How does a binder grip a surface where greasy side chains lie next to polar groups that are costly to strip of water? That is the problem posed by this site on a DUF302 domain-containing protein from Chitinophaga. Its strands and neighbouring loops and helices mix leucines and prolines with histidines, a lysine and exposed backbone.

Target sequence: MKTDKINTVIDQPFEQVLTAARKAIVNNGFLLLHEINPQAILASHQIVIGPIRQLLFFHPAYMQQLLQADPNAVIEVPLKLVLREVDDHSTAVTYSDPVLQLQDYSGLETLGSELSQRVTALLKELL

Starting design, a helical minibinder of 91 residues: SEEEERFEEYIDEILDEFFANAFELFGGGEPEDFPEEEEIAEELFEEFYDALLDAYRNGEDLEDMIERGFADALMNPAFLELVERLERRNQ

Predicted structure:
């Protein structure tokens, strides 16, 4: 089984990492499209879980490049970061490596590498 | 219904955030700083709102609707024009 998921734990509380992630996404040239809050969604259905947040982000120029090379890759975007509280002073960050995410599509090696570099830079801002 | 009203409030919130983020990223400011582009964004807001509400009424899964909707938005010609206009003003 191939894994394209990267997990890391940041020694900061969930809300601090969430605030930093929003800023880092924009600082690295991505449009923050939406945040999905599974905790709030499940709470409205009477299910209690800890803090978790999904940040969806991409960019029109990257979408244009993707569509010109292989429109079938649209299913792989937008990019996503998942933040999950581990305890009151640490936060797990999970994401898919864009290189591995796009490697099975035609003509997307360069875009996958560029996106991976930008996501790596984004994550270094959270550390 | 109460459930539909909660979804409508959710759509409003996510679209408000989406456009606020677009104005910040591409224009370097808030919608109020760009009145012509704000009008374009308001028309796009209505278009996206109606599409999301229609998908909800057709029973589509919320997460799938949102992810597909934002992927489609990044290729919408009027949205791309909005981005270009904002980028030029930010120059």
């Amino acid at each position: 089984m191939k894994t394209d998921k990267i997990n890391t734990v940041i020694d900061q509380p969930f809300e601090q990492v969430l605030t930093a992630a929003r800023k880092a996404i924009v600082n690295n040239g991505f449009l923050l499209l939406h945040e999905i809050n599974p905790q709030a969604i499940l709470a409205s259905h009477q299910i209690v879980i800890g803090p978790i947040r999904q940040l969806l982000f991409f960019h029109p120029a990257y979408m244009q490049q993707l569509l010109q090379a292989d429109p079938n890759a649209v299913i792989e975007v937008p990019l996503k970061l998942v933040l999950r509280e581990v305890d009151d002073h640490s936060t797990a960050v999970t994401y898919s490596d864009p290189v591995l995410q796009l490697q099975d599509y035609s003509g997307l090696e360069t875009l996958g590498s560029e996106l991976s570099q930008r996501v790596t830079a984004l994550l270094k801002e959270l550390l | 219904s109460e459930e539909e009203e909660r979804f409508e409030e959710y759509i409003d919130e996510i679209l408000d955030e989406f456009f606020a983020n677009a104005f910040e990223l591409f224009g370097g400011g808030e919608p109020e700083d760009f009145p012509e582009e704000e009008e374009i964004a308001e028309e796009l807001f209505e278009e996206f709102y109606d599409a999301l509400l229609d998908a909800y009424r057709n029973g589509e899964d919320l997460e799938d609707m949102i992810e597909r909707g934002f992927a489609d938005a990044l290729m919408n010609p009027a949205f791309l024009e909005l981005v270009e206009r904002l980028e030029r003003r930010n120059q």

Nothing here is measured; the structures and the outcomes are all computed predictions. Each mutant is made from the best design so far and compared with it.

## Mutant 1: F79Y

Q: Any binding benefit from F79Y?

A: None. It is predicted to be a large liability. F79, on binder helix 4, only grazes target L31 and P60, yet with tyrosine the binder cannot be placed reliably. The added hydroxyl may disturb the binder's own packing, but such light contacts don't explain the loss.

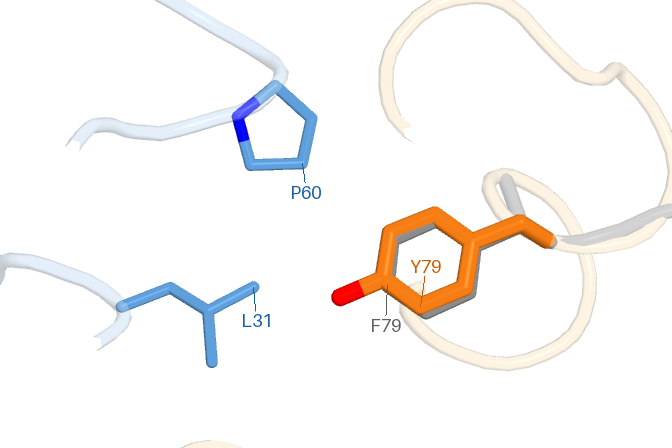
F79Y laid onto the earlier pose beside target L31 and P60, with the old side chain gray, the new one orange and target residues blue. The close-ups each come from a single predicted structure, whose polar contacts are dashed; only those that persist from model to model count as bonds in the text.

## Mutant 2: E43R

Q: Any binding penalty from E43R?

A: None is predicted, and no bonus either. Neither glutamate nor arginine at this spot on binder helix 2 keeps in touch with the target, which is probably why reversing the charge matters so little. E43 stays.

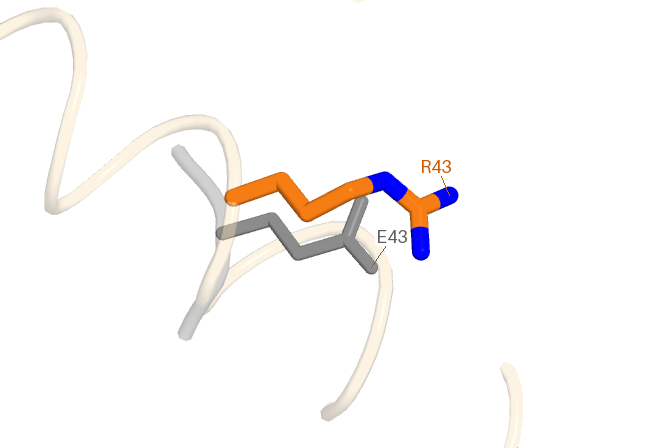
E43R, with no target residue near enough to draw.

## Mutant 3: L74R

Q: Which direction does binding move with L74R?

A: Steeply downward, in the prediction. L74, on binder helix 3, nestles among target L33, F58, H59, P60 and M63. With arginine, no dependable complex forms, likely because a long, charged side chain is hard to bury in this mostly nonpolar patch.

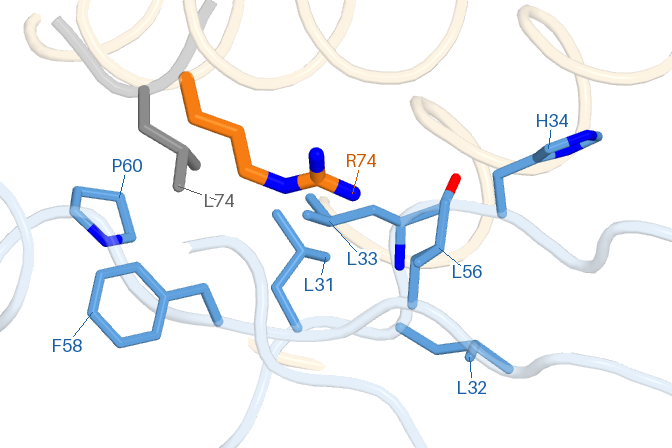
L74R laid onto the earlier pose, with target residues including L33, F58 and P60.

## Mutant 4: E67M

Q: How does E67M compare with the best design so far?

A: It is predicted to outperform it. E67, on binder helix 3, lies against target L56 and forms a salt bridge with target K80. Methionine gives up the bridge, keeps L56 and adds target P78. A flexible nonpolar chain seems to suit these neighbours better than a carboxylate does. E67M is carried forward.

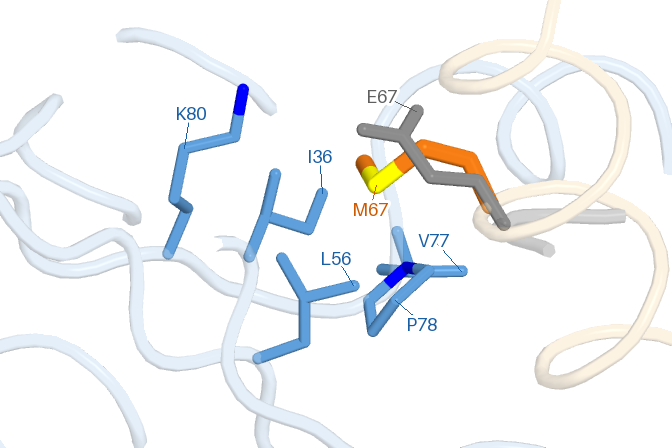
E67M with target I36, L56, V77, P78 and K80.

## Mutant 5: L74I

Q: What's the binding verdict on L74I?

A: Unfavorable: much weaker predicted binding. Leucine's fit against target L33, F58, H59, P60 and M63 gives way to an uncertain placement of the whole binder. Isoleucine is just as greasy but branches closer to the backbone, so this position appears to depend on shape as well as hydrophobicity.

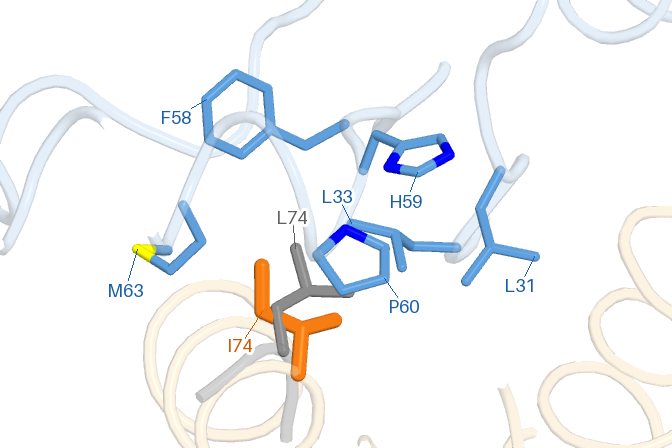
L74I laid onto the earlier pose among target L31, L33, F58, H59, P60 and M63.

## Mutant 6: Y10A/I14V/F26L

Q: Does Y10A/I14V/F26L strengthen or weaken the complex?

A: It greatly weakens the modelled complex. All three mutations shrink side chains on binder helix 1. Beforehand, Y10 and I14 rest on target H34, Y10 also hydrogen-bonds to it, and F26 covers target H59 and P60. Afterward, the binder has no clear docking position. Lost packing is a plausible cause, though no single mutation can be blamed.

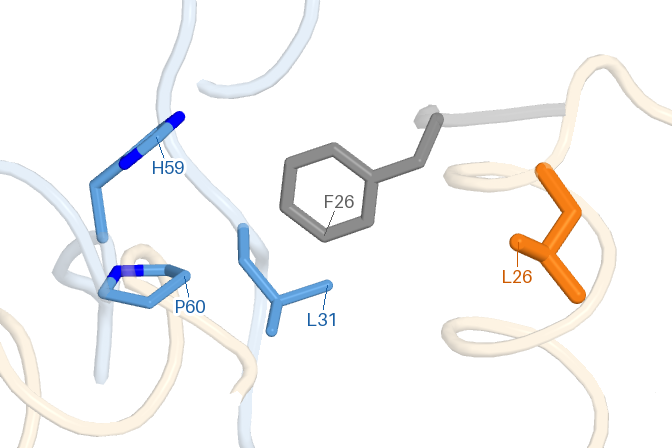
F26L laid onto the earlier pose near target L31, H59 and P60.

## Mutant 7: I14M

Q: Any binding benefit from I14M?

A: Yes, a large predicted benefit. Both side chains lean on target H34 from binder helix 1, and elsewhere binder L80 loses its packing against target P60, so the contacts alone don't explain the gain. Unbranched methionine may mould itself better to the histidine ring, and it generally suits helices. I14M joins E67M in the best design so far.

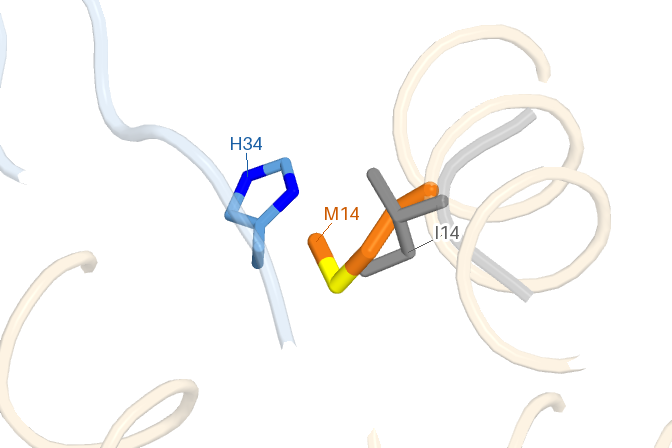
I14M beside target H34.

## Mutant 8: Y10H/F26H/F79E

Q: Any binding penalty from Y10H/F26H/F79E?

A: Yes, a heavy predicted penalty. Binder Y10 packs against and hydrogen-bonds to target H34, binder F26 lies on target L31, H59 and P60, and binder F79 skims the surface. With smaller polar rings and a carboxylate in their places, no convincing complex emerges. The added polarity may hurt the interface or the fold, but the mutations' effects can't be separated.

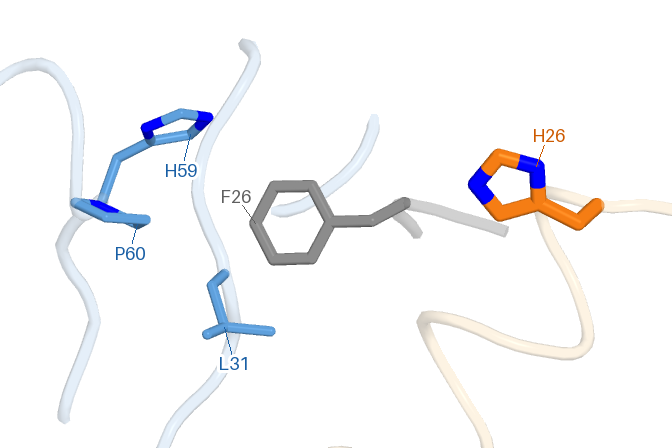
F26H laid onto the earlier pose near target L31, H59 and P60.

## Mutant 9: F70Y

Q: Which direction does binding move with F70Y?

A: Far downward, as computed. F70, on binder helix 3, presses against target L33 and H34. Tyrosine keeps both contacts and even adds a hydrogen bond to H34. One reading is that the bond fails to repay the cost of taking a hydroxyl out of water and fitting it into a packed interface.

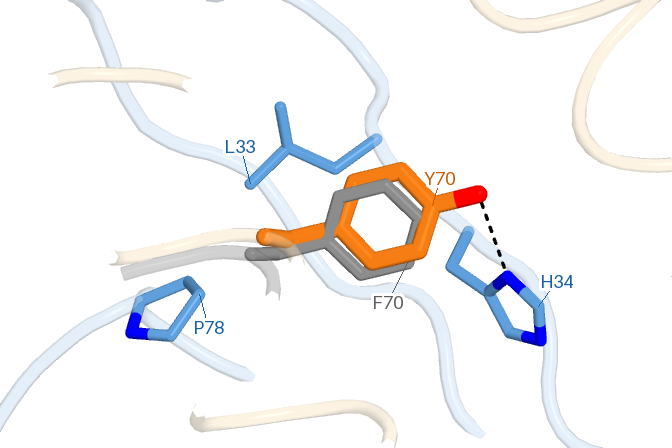
F70Y with target L33, H34 and P78.

## Mutant 10: F18G

Q: How does F18G fare against the best design so far?

A: It is expected to underperform badly. The F18 ring, on binder helix 1, covers target L31 and L33, which glycine scarcely reaches. Binder F70 gains target P78, while binder I66 loses target H34. Removing the ring probably leaves a gap over the leucines, and glycine may also loosen the helix.

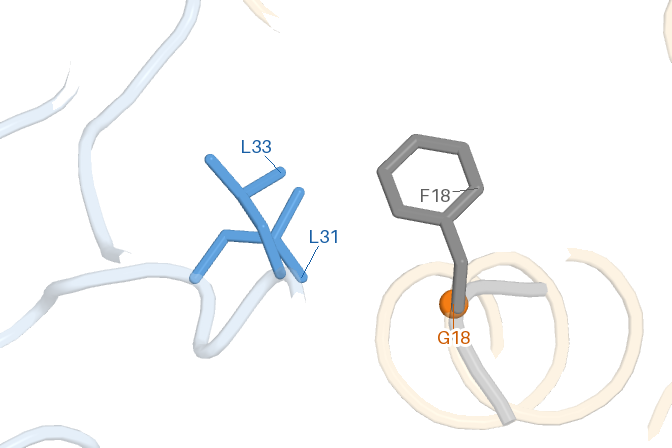
F18G with target L31 and L33.

## Mutant 11: M67I

Q: What's the binding verdict on M67I?

A: Unfavorable: weaker predicted binding. In the best design so far, binder M67 sits against target L56, P78 and K80. Isoleucine only brushes these and target V77. Being nonpolar is apparently not enough here, since the shorter, branched chain lacks methionine's reach.

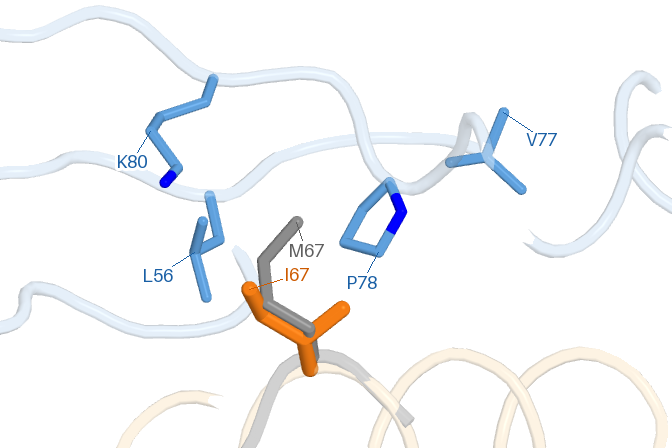
M67I with target L56, V77, P78 and K80.

## Mutant 12: M14Q

Q: Does M14Q strengthen or weaken the complex?

A: It weakens the predicted complex severely. Binder M14 rests on target H34, whereas the glutamine mutant finds no reliable seat. Glutamine is similar in length but ends in a polar amide, which suggests that this contact relies on nonpolar surface, as both methionine and isoleucine offer.

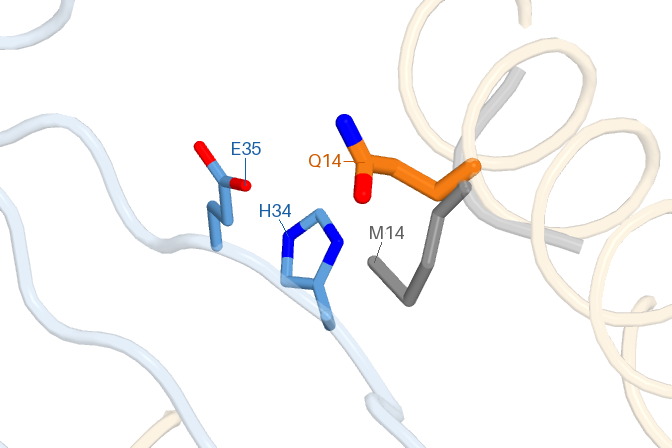
M14Q laid onto the earlier pose beside target H34 and E35.

## Mutant 13: L74R

Q: Any binding benefit from L74R, now that the binder carries M14 and M67?

A: None. It remains a large predicted liability. Leucine still fits among target L33, F58, H59, P60 and M63, and arginine again leaves the binder's placement in doubt. Gains elsewhere don't seem to offset a bulky charge in this patch.

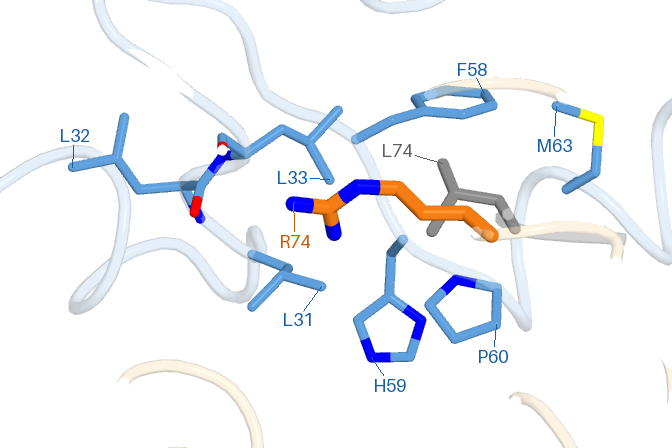
L74R laid onto the earlier pose, with target residues including L33, F58, H59, P60 and M63.

## Mutant 14: A22V/L25F/L62F

Q: Any binding penalty from A22V/L25F/L62F?

A: None; it's a predicted bonus. On binder helix 1, V22 settles onto target L31, which alanine hardly reaches. Binder L25 meets only that same leucine, while F25 spreads over target V26, G29, F30, L31 and H59. On helix 3, F62 keeps leucine's contact with target I41, and binder I66 loses target H34. Broader nonpolar coverage may explain the gain, but the credit belongs to the set. All three are carried forward.

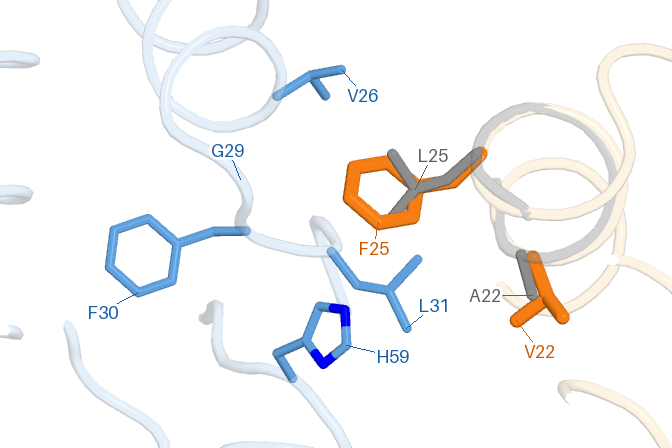
L25F and A22V with target V26, G29, F30, L31 and H59.

## Mutant 15: F25M

Q: Which direction does binding move with F25M?

A: Nowhere; the prediction stays about flat. Methionine holds target G29, F30 and L31 but lets go of V26 and H59, and binder M75 loses target M63. The ring's wider reach therefore seems dispensable. With no clear gain, F25 stays.

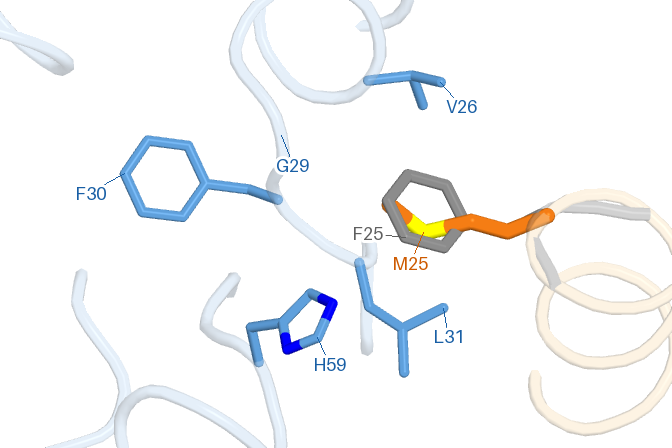
F25M with target V26, G29, F30, L31 and H59.

## Mutant 16: F18R/F26L/F62L

Q: How does F18R/F26L/F62L compare with the best design so far?

A: It is predicted to fall far short. The binder gives up rings that cover target L31 and L33 (from position 18), L31, H59 and P60 (from 26), and I41 (from 62), and no trustworthy arrangement remains. A charge facing leucines is one suspect, but the smaller side chains could also contribute.

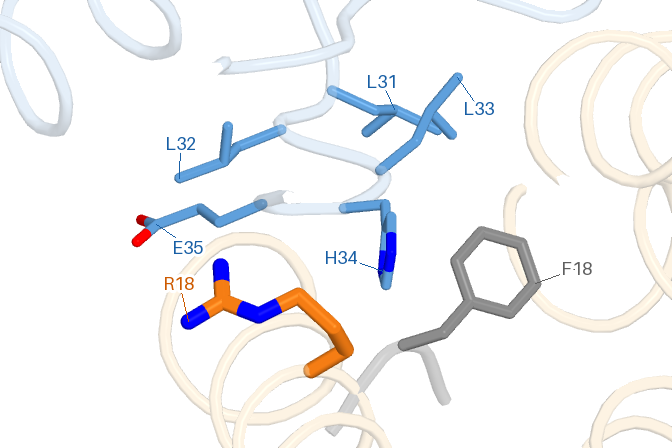
F18R with target L31, L32, L33, H34 and E35.

## Mutant 17: L80V

Q: What's the binding verdict on L80V?

A: Indifferent: no real change is predicted. L80, on binder helix 4, lightly touches target P60 and Q64, and valine grazes only Q64. There appears to be little to lose at this fringe position. L80 is kept.

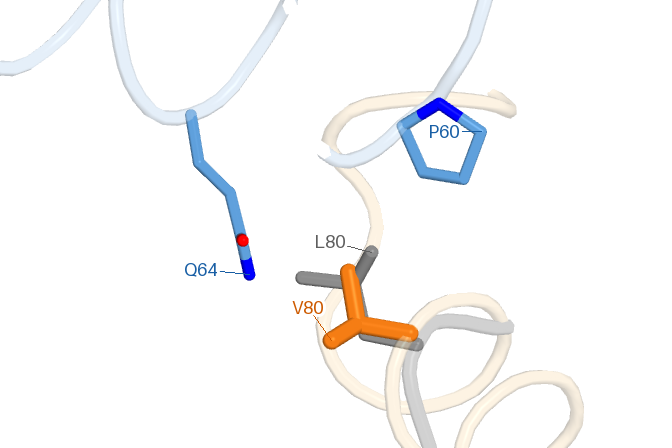
L80V with target P60 and Q64.

## Mutant 18: V22N

Q: Does V22N strengthen or weaken the complex?

A: It weakens the computed complex greatly. Asparagine keeps valine's contact with target L31, meets target L32 and hydrogen-bonds to its backbone. However, binder N21 trades its own bond to that backbone for simple packing, and binder F25 loses target V26 and G29. Binder L80 picks up target P60 and A61. The new amide seems to displace an existing bond and unsettle the packing nearby.

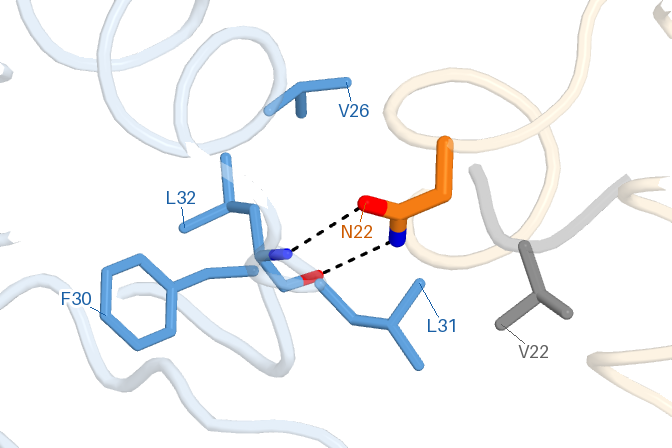
V22N, with the old binder laid onto the new pose, near target V26, F30, L31 and L32.

## Mutant 19: F25L/E63A/I66E

Q: Any binding benefit from F25L/E63A/I66E?

A: None. It is a large liability in the prediction. The binder loses the F25 ring lying along the target loop at G29 and F30, the E63 carboxylate paired with target K80, and the nonpolar I66 chain against target I36. Its position on the target becomes uncertain. Leucine at 25 is tolerated in earlier designs, which casts suspicion on the helix 3 mutations without isolating either.

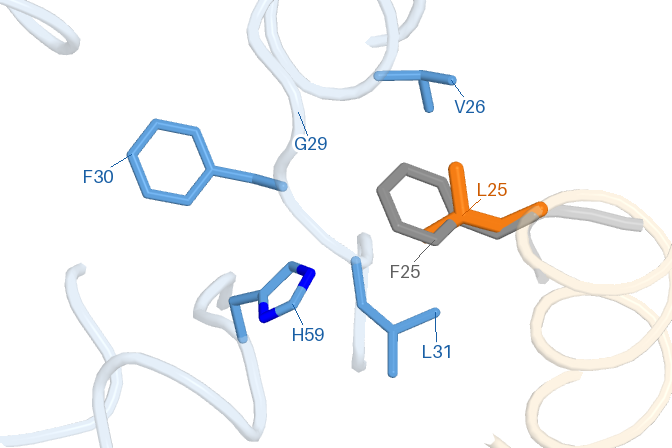
F25L with target V26, G29, F30, L31 and H59.

## The final design

The best design overall is mutant 14, which carries I14M/A22V/L25F/L62F/E67M relative to the start. It is predicted to bind far better than the starting design, with a confidently modelled interface.

Final sequence: SEEEERFEEYIDEMLDEFFANVFEFFGGGEPEDFPEEEEIAEELFEEFYDALLDAYRNGEDFEDMIMRGFADALMNPAFLELVERLERRNQ

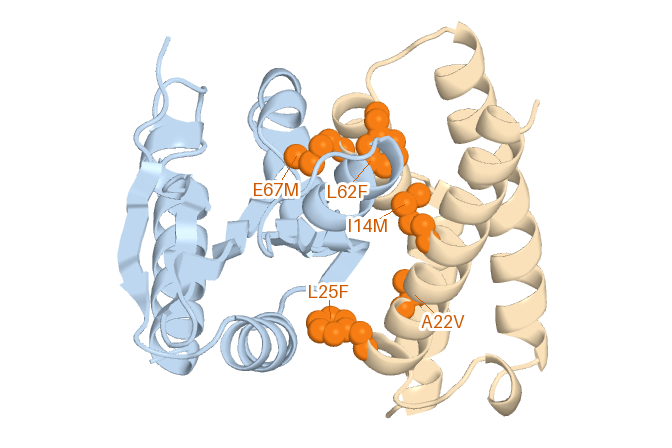
The final complex, with the target pale blue, the binder pale orange and side chains that differ from the start as orange spheres.

## What this target wants

The predictions favor well-fitted nonpolar side chains on binder helices 1 and 3, covering the target strand from L31 to H34 and the patch around target P60. Single mutations make the clearest case for leucine at binder position 74, phenylalanine at 18 and 70, and methionine at 14 and 67. Valine suits position 22, while phenylalanine and methionine serve about equally at 25.

Binder Y10, F26, F62, E63 and I66 also line the interface, though they are tested only in groups, and N21 and M75 are never mutated. The retained polar links join binder Y10, N21 and E63 to target H34, the L32 backbone and K80, respectively.

The predictions disfavor arginine at binder position 74, isoleucine at 67 or 74, glycine at 18, amides at 14 or 22, and an added hydroxyl at 70 or 79. The peripheral changes tried at 43 and 80 make little difference. On this surface, modelled binding gains more from a snug nonpolar fit than from a new hydrogen bond.